The binder covered a varied stretch of the transcription elongation factor GreB from Desulfallaceae: a phenylalanine-bearing helix end, a long loop mixing acidic and hydrophobic residues, and the strands beside it. The starting design was a helical minibinder of 94 residues.

Target sequence: MQERVELTKQTYENLIAGLVQVEEVKEDLLKDFFPDEIKERNKMMQTIENYISCVSQLAQNIKISETADNKLPMVLIGSEVDLEDLDYNETTKLRIMLPGEDMDIDDASCLSPIGTSLLLKKVGEEIAVQTPGGVCRYRVNAISLPYY

Starting binder: MPRSLQRFFLKLLALAREAVRGLPELEEAIDRLEEIARDESLTLSQKFRAFSAEWARFMAIHARNRDEISRDGRRIIRRVDRSVQFNLPPLPPQ

Folding the sequences together gives this model.
């Protein structure tokens, strides 16, 4: 199996638009989230810059096909992620998004501990996330980018 | 807590409040959580710690009173709890 990703034209354009949006808002967004925590702000900026770099590289290798299944090789901002909770043997579905949008109960901010941990993860990868309730462990079972 | 996450957490607390309607101890805990979410005098770190402590207290009260809450209400609280845990910002490293 090759690394080549196939997307429909619409999904590719949505990917690019999302990448541009992240690039446009990143500085203001991080100042809002870490107004006085300069070290944490800079660390998160490095995370966001790495995300932009990896997704830009992915975008350069995408093949456009009208019959594409729109499967992505890794979690992006905007992805819907199927997670297995390894501690309680439960499954859950989570959408990763920019904070401050009209978020619902099953959404997670890309700047939250779980959102940050999930960015760029592949199906089958496991994460351990420090939360106020303790360390939580998840496995990425499936990734999709909702059709816009 | 950034203003955008403030609105999100207040939406979650509204759902939790509806699930525990008629149970004064739980409703009072939601009141305290809403006050923390709105308190502009706290730093993000201070809000995170205070909100986390009050949410843990809410969940302890919820566990003690689970038989007085409907099955649907308990399911809503579990979903809200997961969403709260997912969206708390990371703490600064020690």
């Amino acid at each position: 199996m090759q690394e080549r990703v196939e997307l429909t034209k619409q999904t590719y354009e949505n990917l690019i638009a999302g990448l541009v949006q992240v690039e446009e808002v990143k500085e203001d967004l991080l100042k809002d989230f870490f107004p006085d925590e300069i070290k944490e702000r800079n660390k998160m900026m490095q995370t966001i810059e790495n995300y932009i770099s990896c997704v830009s590289q992915l975008a350069q290798n995408i093949k456009i096909s009208e019959t594409a299944d729109n499967k992505l090789p890794m979690v992006l901002i905007g992805s819907e992620v199927d997670l297995e909770d390894l501690d309680y043997n439960e499954t859950t579905k989570l959408r990763i998004m920019l904070p401050g949008e009209d978020m619902d109960i099953d959404d997670a901010s890309c700047l939250s501990p779980i959102g940050t941990s999930l960015l760029l993860k592949k199906v089958g990868e496991e994460i351990a996330v420090q939360t106020p309730g303790g360390v939580c462990r998840y496995r990425v079972n499936a990734i999709s980018l909702p059709y816009y | 807590m950034p203003r955008s996450l403030q609105r999100f957490f207040l939406k979650l607390l509204a759902l939790a409040r509806e699930a525990v309607r008629g149970l004064p101890e739980l409703e009072e805990a939601i009141d305290r959580l809403e006050e923390i979410a709105r308190d502009e005098s706290l730093t993000l770190s201070q809000k995170f710690r205070a909100f986390s402590a009050e949410w843990a207290r809410f969940m302890a009260i919820h566990a003690r009173n689970r038989d007085e809450i409907s099955r649907d209400g308990r399911r809503i609280i579990r979903r809200v709890d997961r969403s709260v845990q997912f969206n708390l910002p990371p703490l600064p490293p020690q």

All structures and outcomes here are computed predictions, and none was measured. Each variant was built on the best design so far and compared with it.

## Variant 1: P93Q

Pro93, near the end of the binder's tail, had no lasting contact with GreB. Changing it to glutamine left predicted affinity essentially unchanged. The glutamine found no partner either, so this position probably mattered little to the interface. The mutation was not kept.

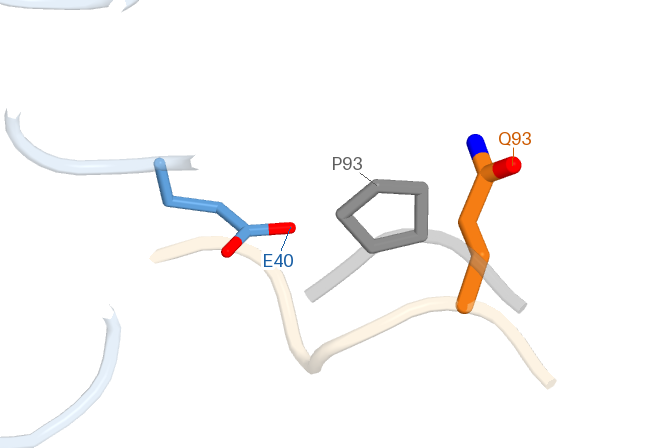
P93Q near the target's Glu40, with the old side chain in gray, the new one in orange and the target in blue. Throughout, dashed lines are the polar contacts of just the one model drawn; the description keeps to bonds found in a majority of the models.

## Variant 2: L5V and F8H

In the binder's first helix, Leu5 lay against the target's Phe33, and Phe8 against Met103 and Asp104. The pair of mutations was predicted to be tolerated, with no gain, and was set aside. Val5 only grazed Phe33, while His8 kept both neighbors and hydrogen-bonded to the Met103 backbone. The binder also shifted, so gains and losses may have canceled.

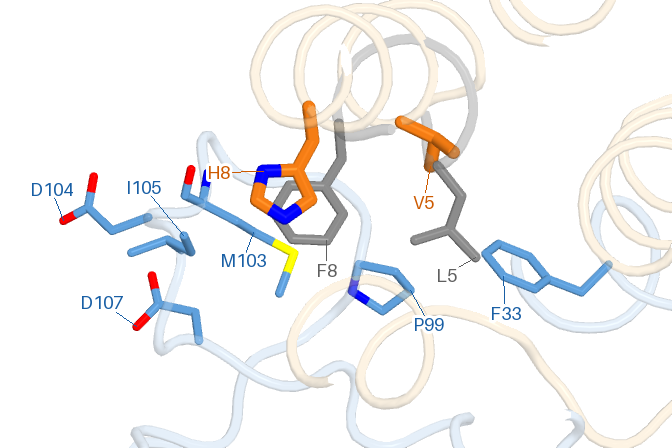
F8H and L5V with the target's Phe33, Met103 and Asp104.

## Variant 3: F8Y and S83V

Binder Phe8 rested on the target's Met103 and Asp104, while Ser83, in the fourth helix, touched Ile105 and hydrogen-bonded to its backbone. This variant was a far poorer predicted binder. Tyr8 added backbone hydrogen bonds to Ile105 and Asp107, but Val83, having no hydroxyl, lost the serine's bond. That loss is a plausible cause, though the tyrosine may have contributed.

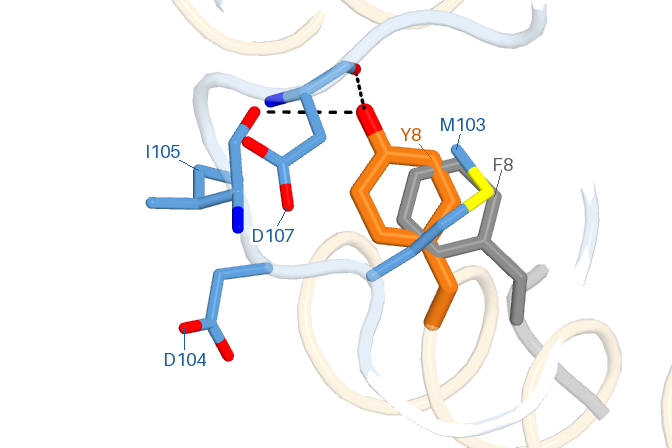
F8Y with the target's Met103, Asp104, Ile105 and Asp107.

## Variant 4: P2W

Pro2, just ahead of the binder's first helix, sat against the target's Phe33. Tryptophan here was expected to help, and it was carried forward. Trp2 itself made no consistent contact in this model, but binder Met1 gained Leu29 and Phe33, and binder Phe48 also reached Phe33. Removing the rigid proline may have let the chain settle differently.

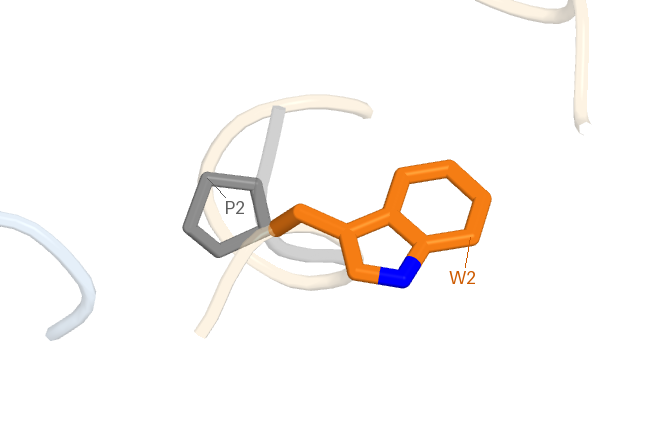
P2W, with the old binder laid onto the new pose and no target residue close enough to draw.

## Variant 5: R79Y and F86L

Both positions lay in the binder's fourth helix. Arg79 touched the target's Ile105 and formed a salt bridge with Asp106, while Phe86 nestled among Leu94, Ala108 and Ile114. Predicted affinity was lower with the two mutations. Leu86 preserved the phenylalanine's contacts, whereas Tyr79 offered Asp106 only a neutral hydrogen bond, making the lost charge pair the likelier explanation.

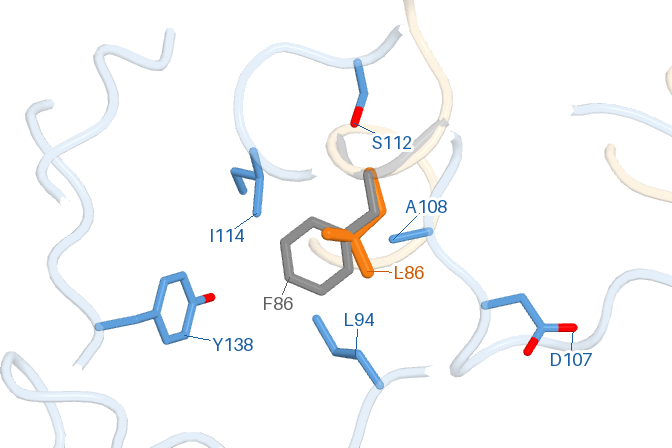
F86L with the target's Leu94, Ala108, Ser112 and Ile114.

## Variant 6: L5V and L91Y

By now binder Leu5 touched the target's Gly100, and Leu91, in the tail, lay against Phe34 and Glu37. The variant ranked better, and both mutations were kept. Tyr91 held the same neighbors and added a hydrogen bond to the Phe33 backbone, while Val5 merely brushed Phe33. The tyrosine seems the likelier source of the gain, although the two were not separated.

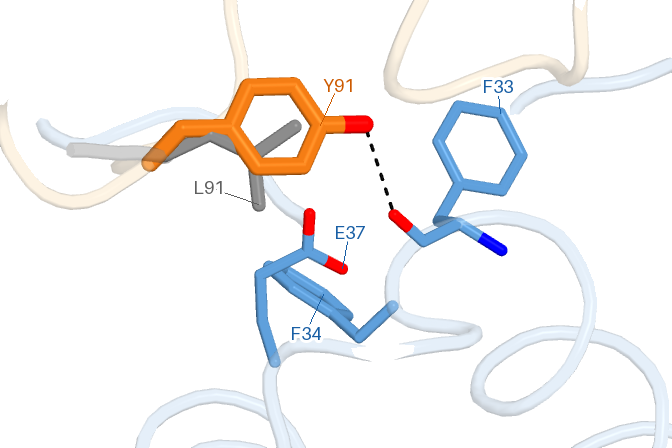
L91Y with the target's Phe33, Phe34 and Glu37.

## Variant 7: M1I and S83E

The binder's Met1 spanned the target's Leu29, Phe33, Pro99 and Gly100, and Ser83 still bonded to the Ile105 backbone. Together these mutations were predicted to be very damaging. Ile1 reached only Leu29 and Gly100. Glu83 found other backbone hydrogen bonds but brought its negative charge close to Asp106, and binder Phe86 lost its backbone bond to Ser109. Repulsion and crowding at the acidic loop may account for much of the drop.

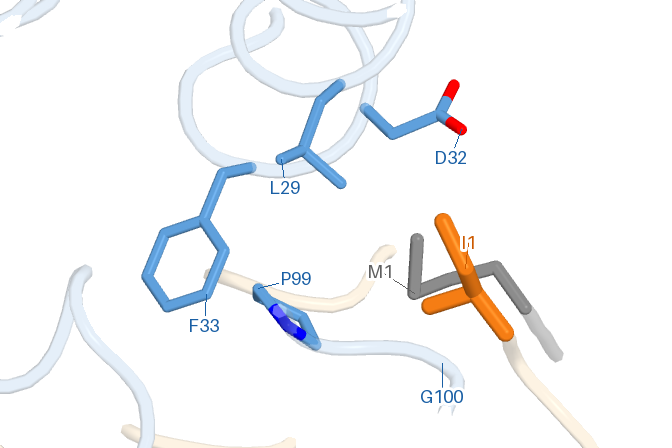
M1I with the target's Leu29, Phe33, Pro99 and Gly100.

## Variant 8: S4E and R49E

Binder Ser4 hydrogen-bonded to the backbone of the target's Gly100, and Arg49, in the third helix, formed a salt bridge with Glu37. With glutamate at both positions, predicted affinity was much lower. Glu4 touched Gly100 without the bond, and Glu49 faced Glu37 with a like charge. Turning attraction into repulsion was probably costly on so acidic a surface.

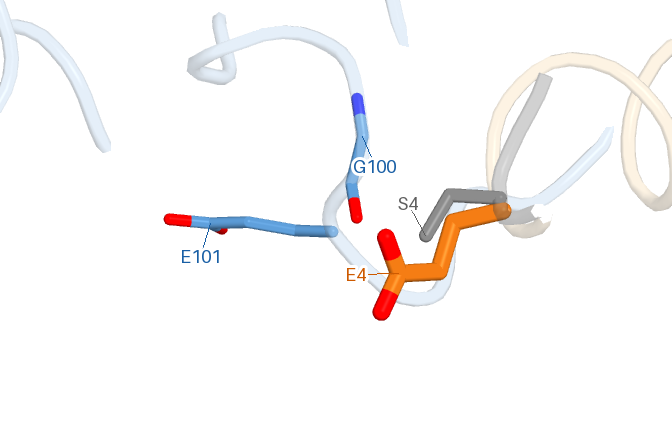
S4E with the target's Gly100 and Glu101.

## Variant 9: Y91V

The binder's Tyr91 leaned on the target's Phe34 and Glu37 and bonded to the Phe33 backbone. Valine in its place was expected to hurt. It no longer held onto the target, and binder Pro89 and Pro90 lost Phe34 and Met44, respectively. This lone mutation suggests that a longer side chain here helped anchor the surrounding tail.

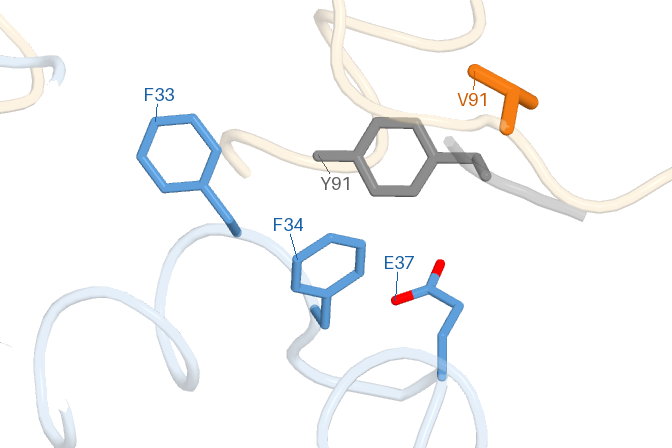
Y91V with the target's Phe33, Phe34 and Glu37.

## Variant 10: S4Y and F86A

Binder Ser4 bonded to the target's Gly100 backbone, while Phe86 sat among Leu94, Ala108 and Ile114. Enlarging one and shrinking the other gave a better predicted binder, which became the best design so far. Tyr4 spread across Pro99, Gly100, Glu101 and Met103. Ala86 kept Ala108 and the backbone hydrogen bonds to Ser109 and Ser112, and new salt bridges joined binder Lys11 to Asp104 and binder Arg82 to Asp85. Broader coverage by the tyrosine, easier seating of the fourth helix, or both could explain the gain.

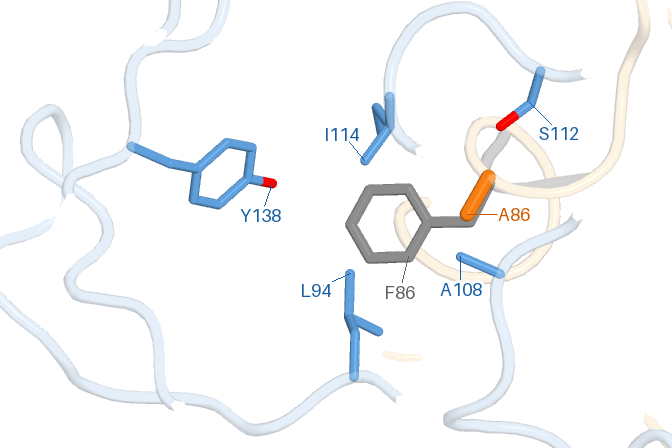
F86A with the target's Leu94, Ala108, Ser112 and Ile114.

## Variant 11: F48A and R79W

Phe48, in the binder's third helix, met the target's Phe33, and Arg79 paired with Asp106. This variant ranked far worse. Ala48 fell short of the target, and Trp79 hydrogen-bonded to Asp106 but could not balance its charge. The salt bridges gained in the previous variant also disappeared. As with R79Y, an aromatic ring seemed a poor substitute for arginine, though the missing phenylalanine could matter as much.

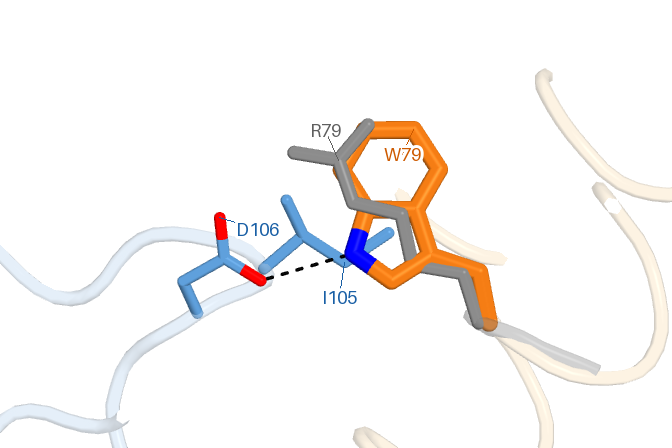
R79W with the target's Ile105 and Asp106.

## Variant 12: S45Y and P90V

Binder Ser45 touched the target's Pro35, while Pro90, in the tail, fitted against Phe34, Met44 and Pro113. Predicted affinity fell with these mutations. Tyr45 reached Phe34 and Glu37, and Val90 kept only a faint contact with Pro113. Binder Arg49 lost its salt bridge and Tyr91 its backbone bond, so the added bulk may have displaced useful neighbors.

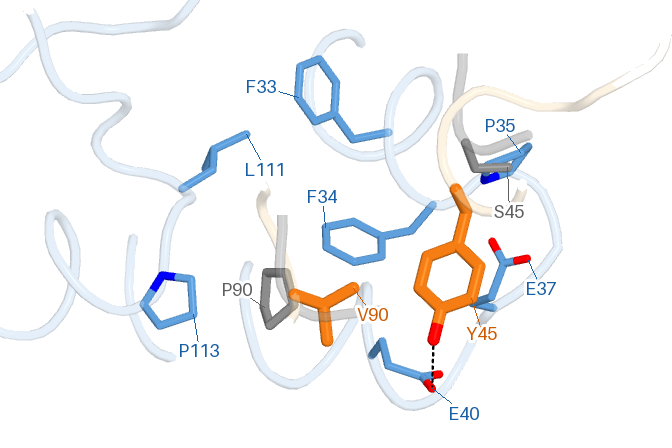
S45Y and P90V with the target's Phe34, Pro35, Glu37 and Pro113.

## Variant 13: P89R

The binder's Pro89 rested on the target's Phe33 and Phe34. Arginine here was predicted to be highly damaging. It kept both neighbors, bonded to the Phe33 backbone and formed a salt bridge with Glu37, but binder Arg49 and Tyr91 lost those very interactions. The arginine apparently took over partners that were already served, and removing proline may also have loosened the tail.

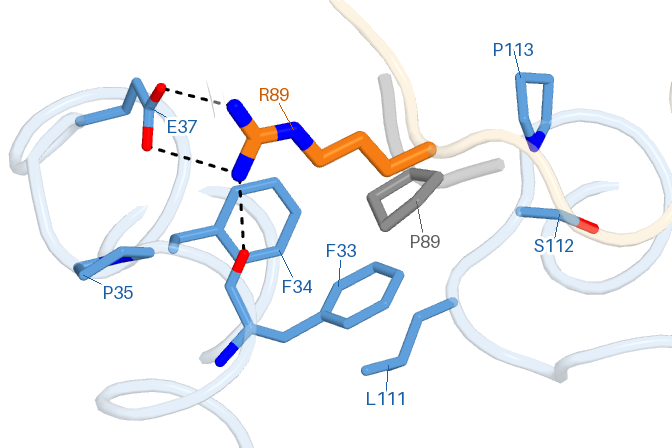
P89R with the target's Phe33, Phe34 and Glu37.

## Variant 14: S52G

Ser52, in the binder's third helix, had no persistent target contact at this stage. Glycine was predicted to be advantageous and was carried forward. It made no contact either, and the only addition was a hydrogen bond from binder Arg7 to the target's Met103 backbone. The contacts do not readily explain this result.

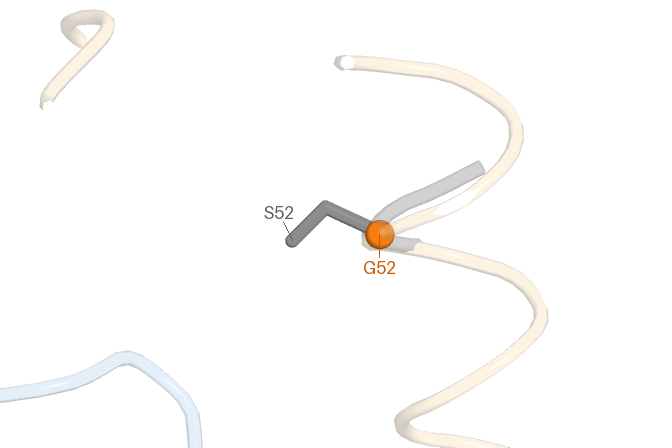
S52G, with no target residue close enough to draw.

## Variant 15: R78H and Q85A

In the binder's fourth helix, Arg78 lay along the target's Tyr88 and paired with Glu90, while Gln85 touched Thr131. The result was a poorer predicted binder. Ala85 still reached Thr131, and His78 kept Tyr88 but traded the salt bridge for a hydrogen bond to Asp85. Histidine is shorter and mostly uncharged, so it may have suited this acidic patch less well.

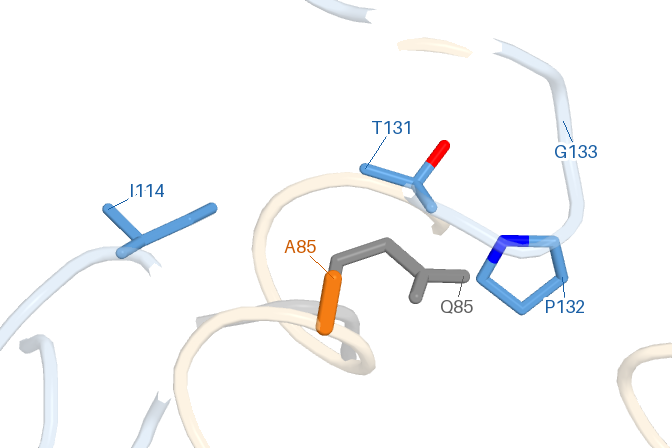
Q85A with the target's Thr131, Pro132 and Gly133.

## Variant 16: R82T and P90I

Binder Arg82 formed a salt bridge with the target's Glu90 and a hydrogen bond with Thr92, and Pro90 contacted Phe34, Met44 and Pro113. The variant ranked about level and was not adopted. Thr82 only skimmed Leu94 and Tyr138, while Ile90 lay against Pro113 and Gln130. The Arg82 salt bridge may have been dispensable, or the isoleucine may have offset its loss.

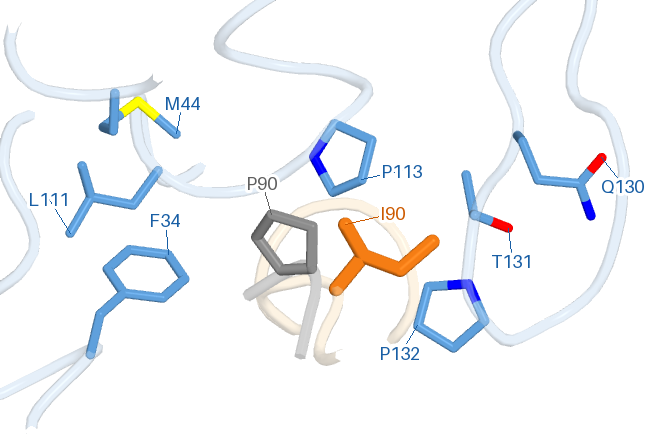
P90I with the target's Phe34, Met44, Pro113 and Gln130.

## Variant 17: Y4K and F8L

The binder's Tyr4 covered the target's Pro99, Gly100, Glu101 and Met103, with Phe8 alongside on Met103 and Asp104. Replacing both rings was expected to hurt. Leu8 kept its neighbors, but Lys4 touched only Glu101, without a salt bridge. Binder Trp2 also lost contacts it had by then made with Leu29 and Asp32. Reduced coverage of the loop is a likely cause.

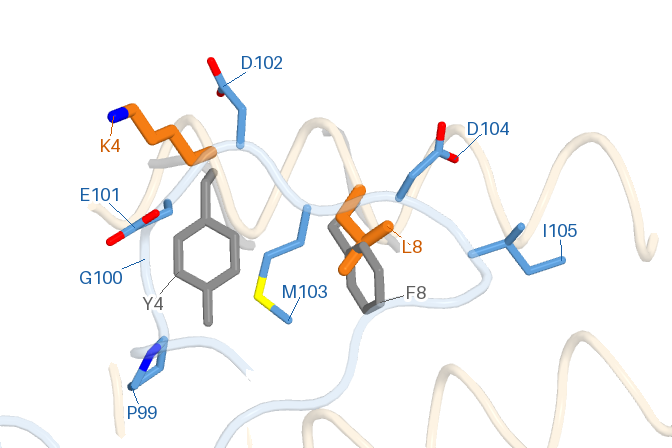
Y4K and F8L with the target's loop from Pro99 to Ile105.

## What this target wants

The best design overall was variant 14, carrying P2W, S4Y, L5V, S52G, F86A and L91Y. It was a far better predicted binder than the start, with a confidently modelled interface.

Final binder: MWRYVQRFFLKLLALAREAVRGLPELEEAIDRLEEIARDESLTLSQKFRAFGAEWARFMAIHARNRDEISRDGRRIIRRVDRSVQANLPPYPPQ

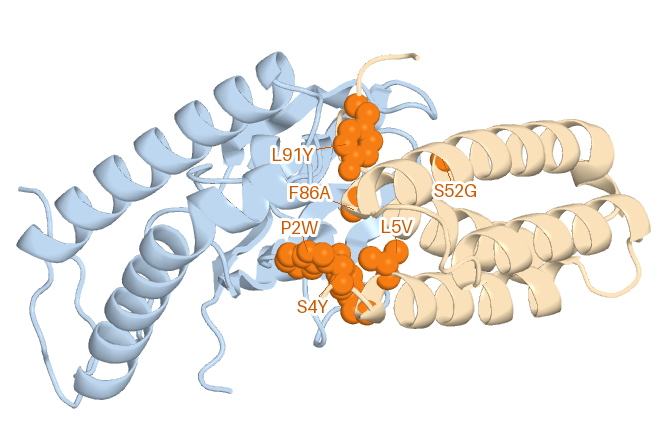
The final complex, with the target in pale blue, the binder in pale orange and side chains that differ from the start as orange spheres.

Many mutations came in pairs, so most single-position preferences remain inferences. Around the target's Phe33 and Phe34, the predictions favor large aromatic side chains on the binder: Trp2, Phe48 and Tyr91, the last supported by proline at 89. Along the target's loop from Pro99 to Ile105, they favor tyrosine at binder position 4, beside Phe8.

On the binder's fourth helix, the models favor a small hydrogen-bonding serine at 83, facing the Ile105 backbone. Alanine sufficed at 86, where the backbone supplied the hydrogen bonds. Arginines at binder positions 49, 78 and 79 are favored opposite the target's Glu37, Glu90 and Asp106, while Arg82 appeared more negotiable. Glycine was preferred at 52, for no clear reason.

The predictions argue against placing acids beside the target's acids, swapping those favored arginines for neutral rings, shrinking Tyr91 to valine, and adding long side chains that compete for partners the binder already holds.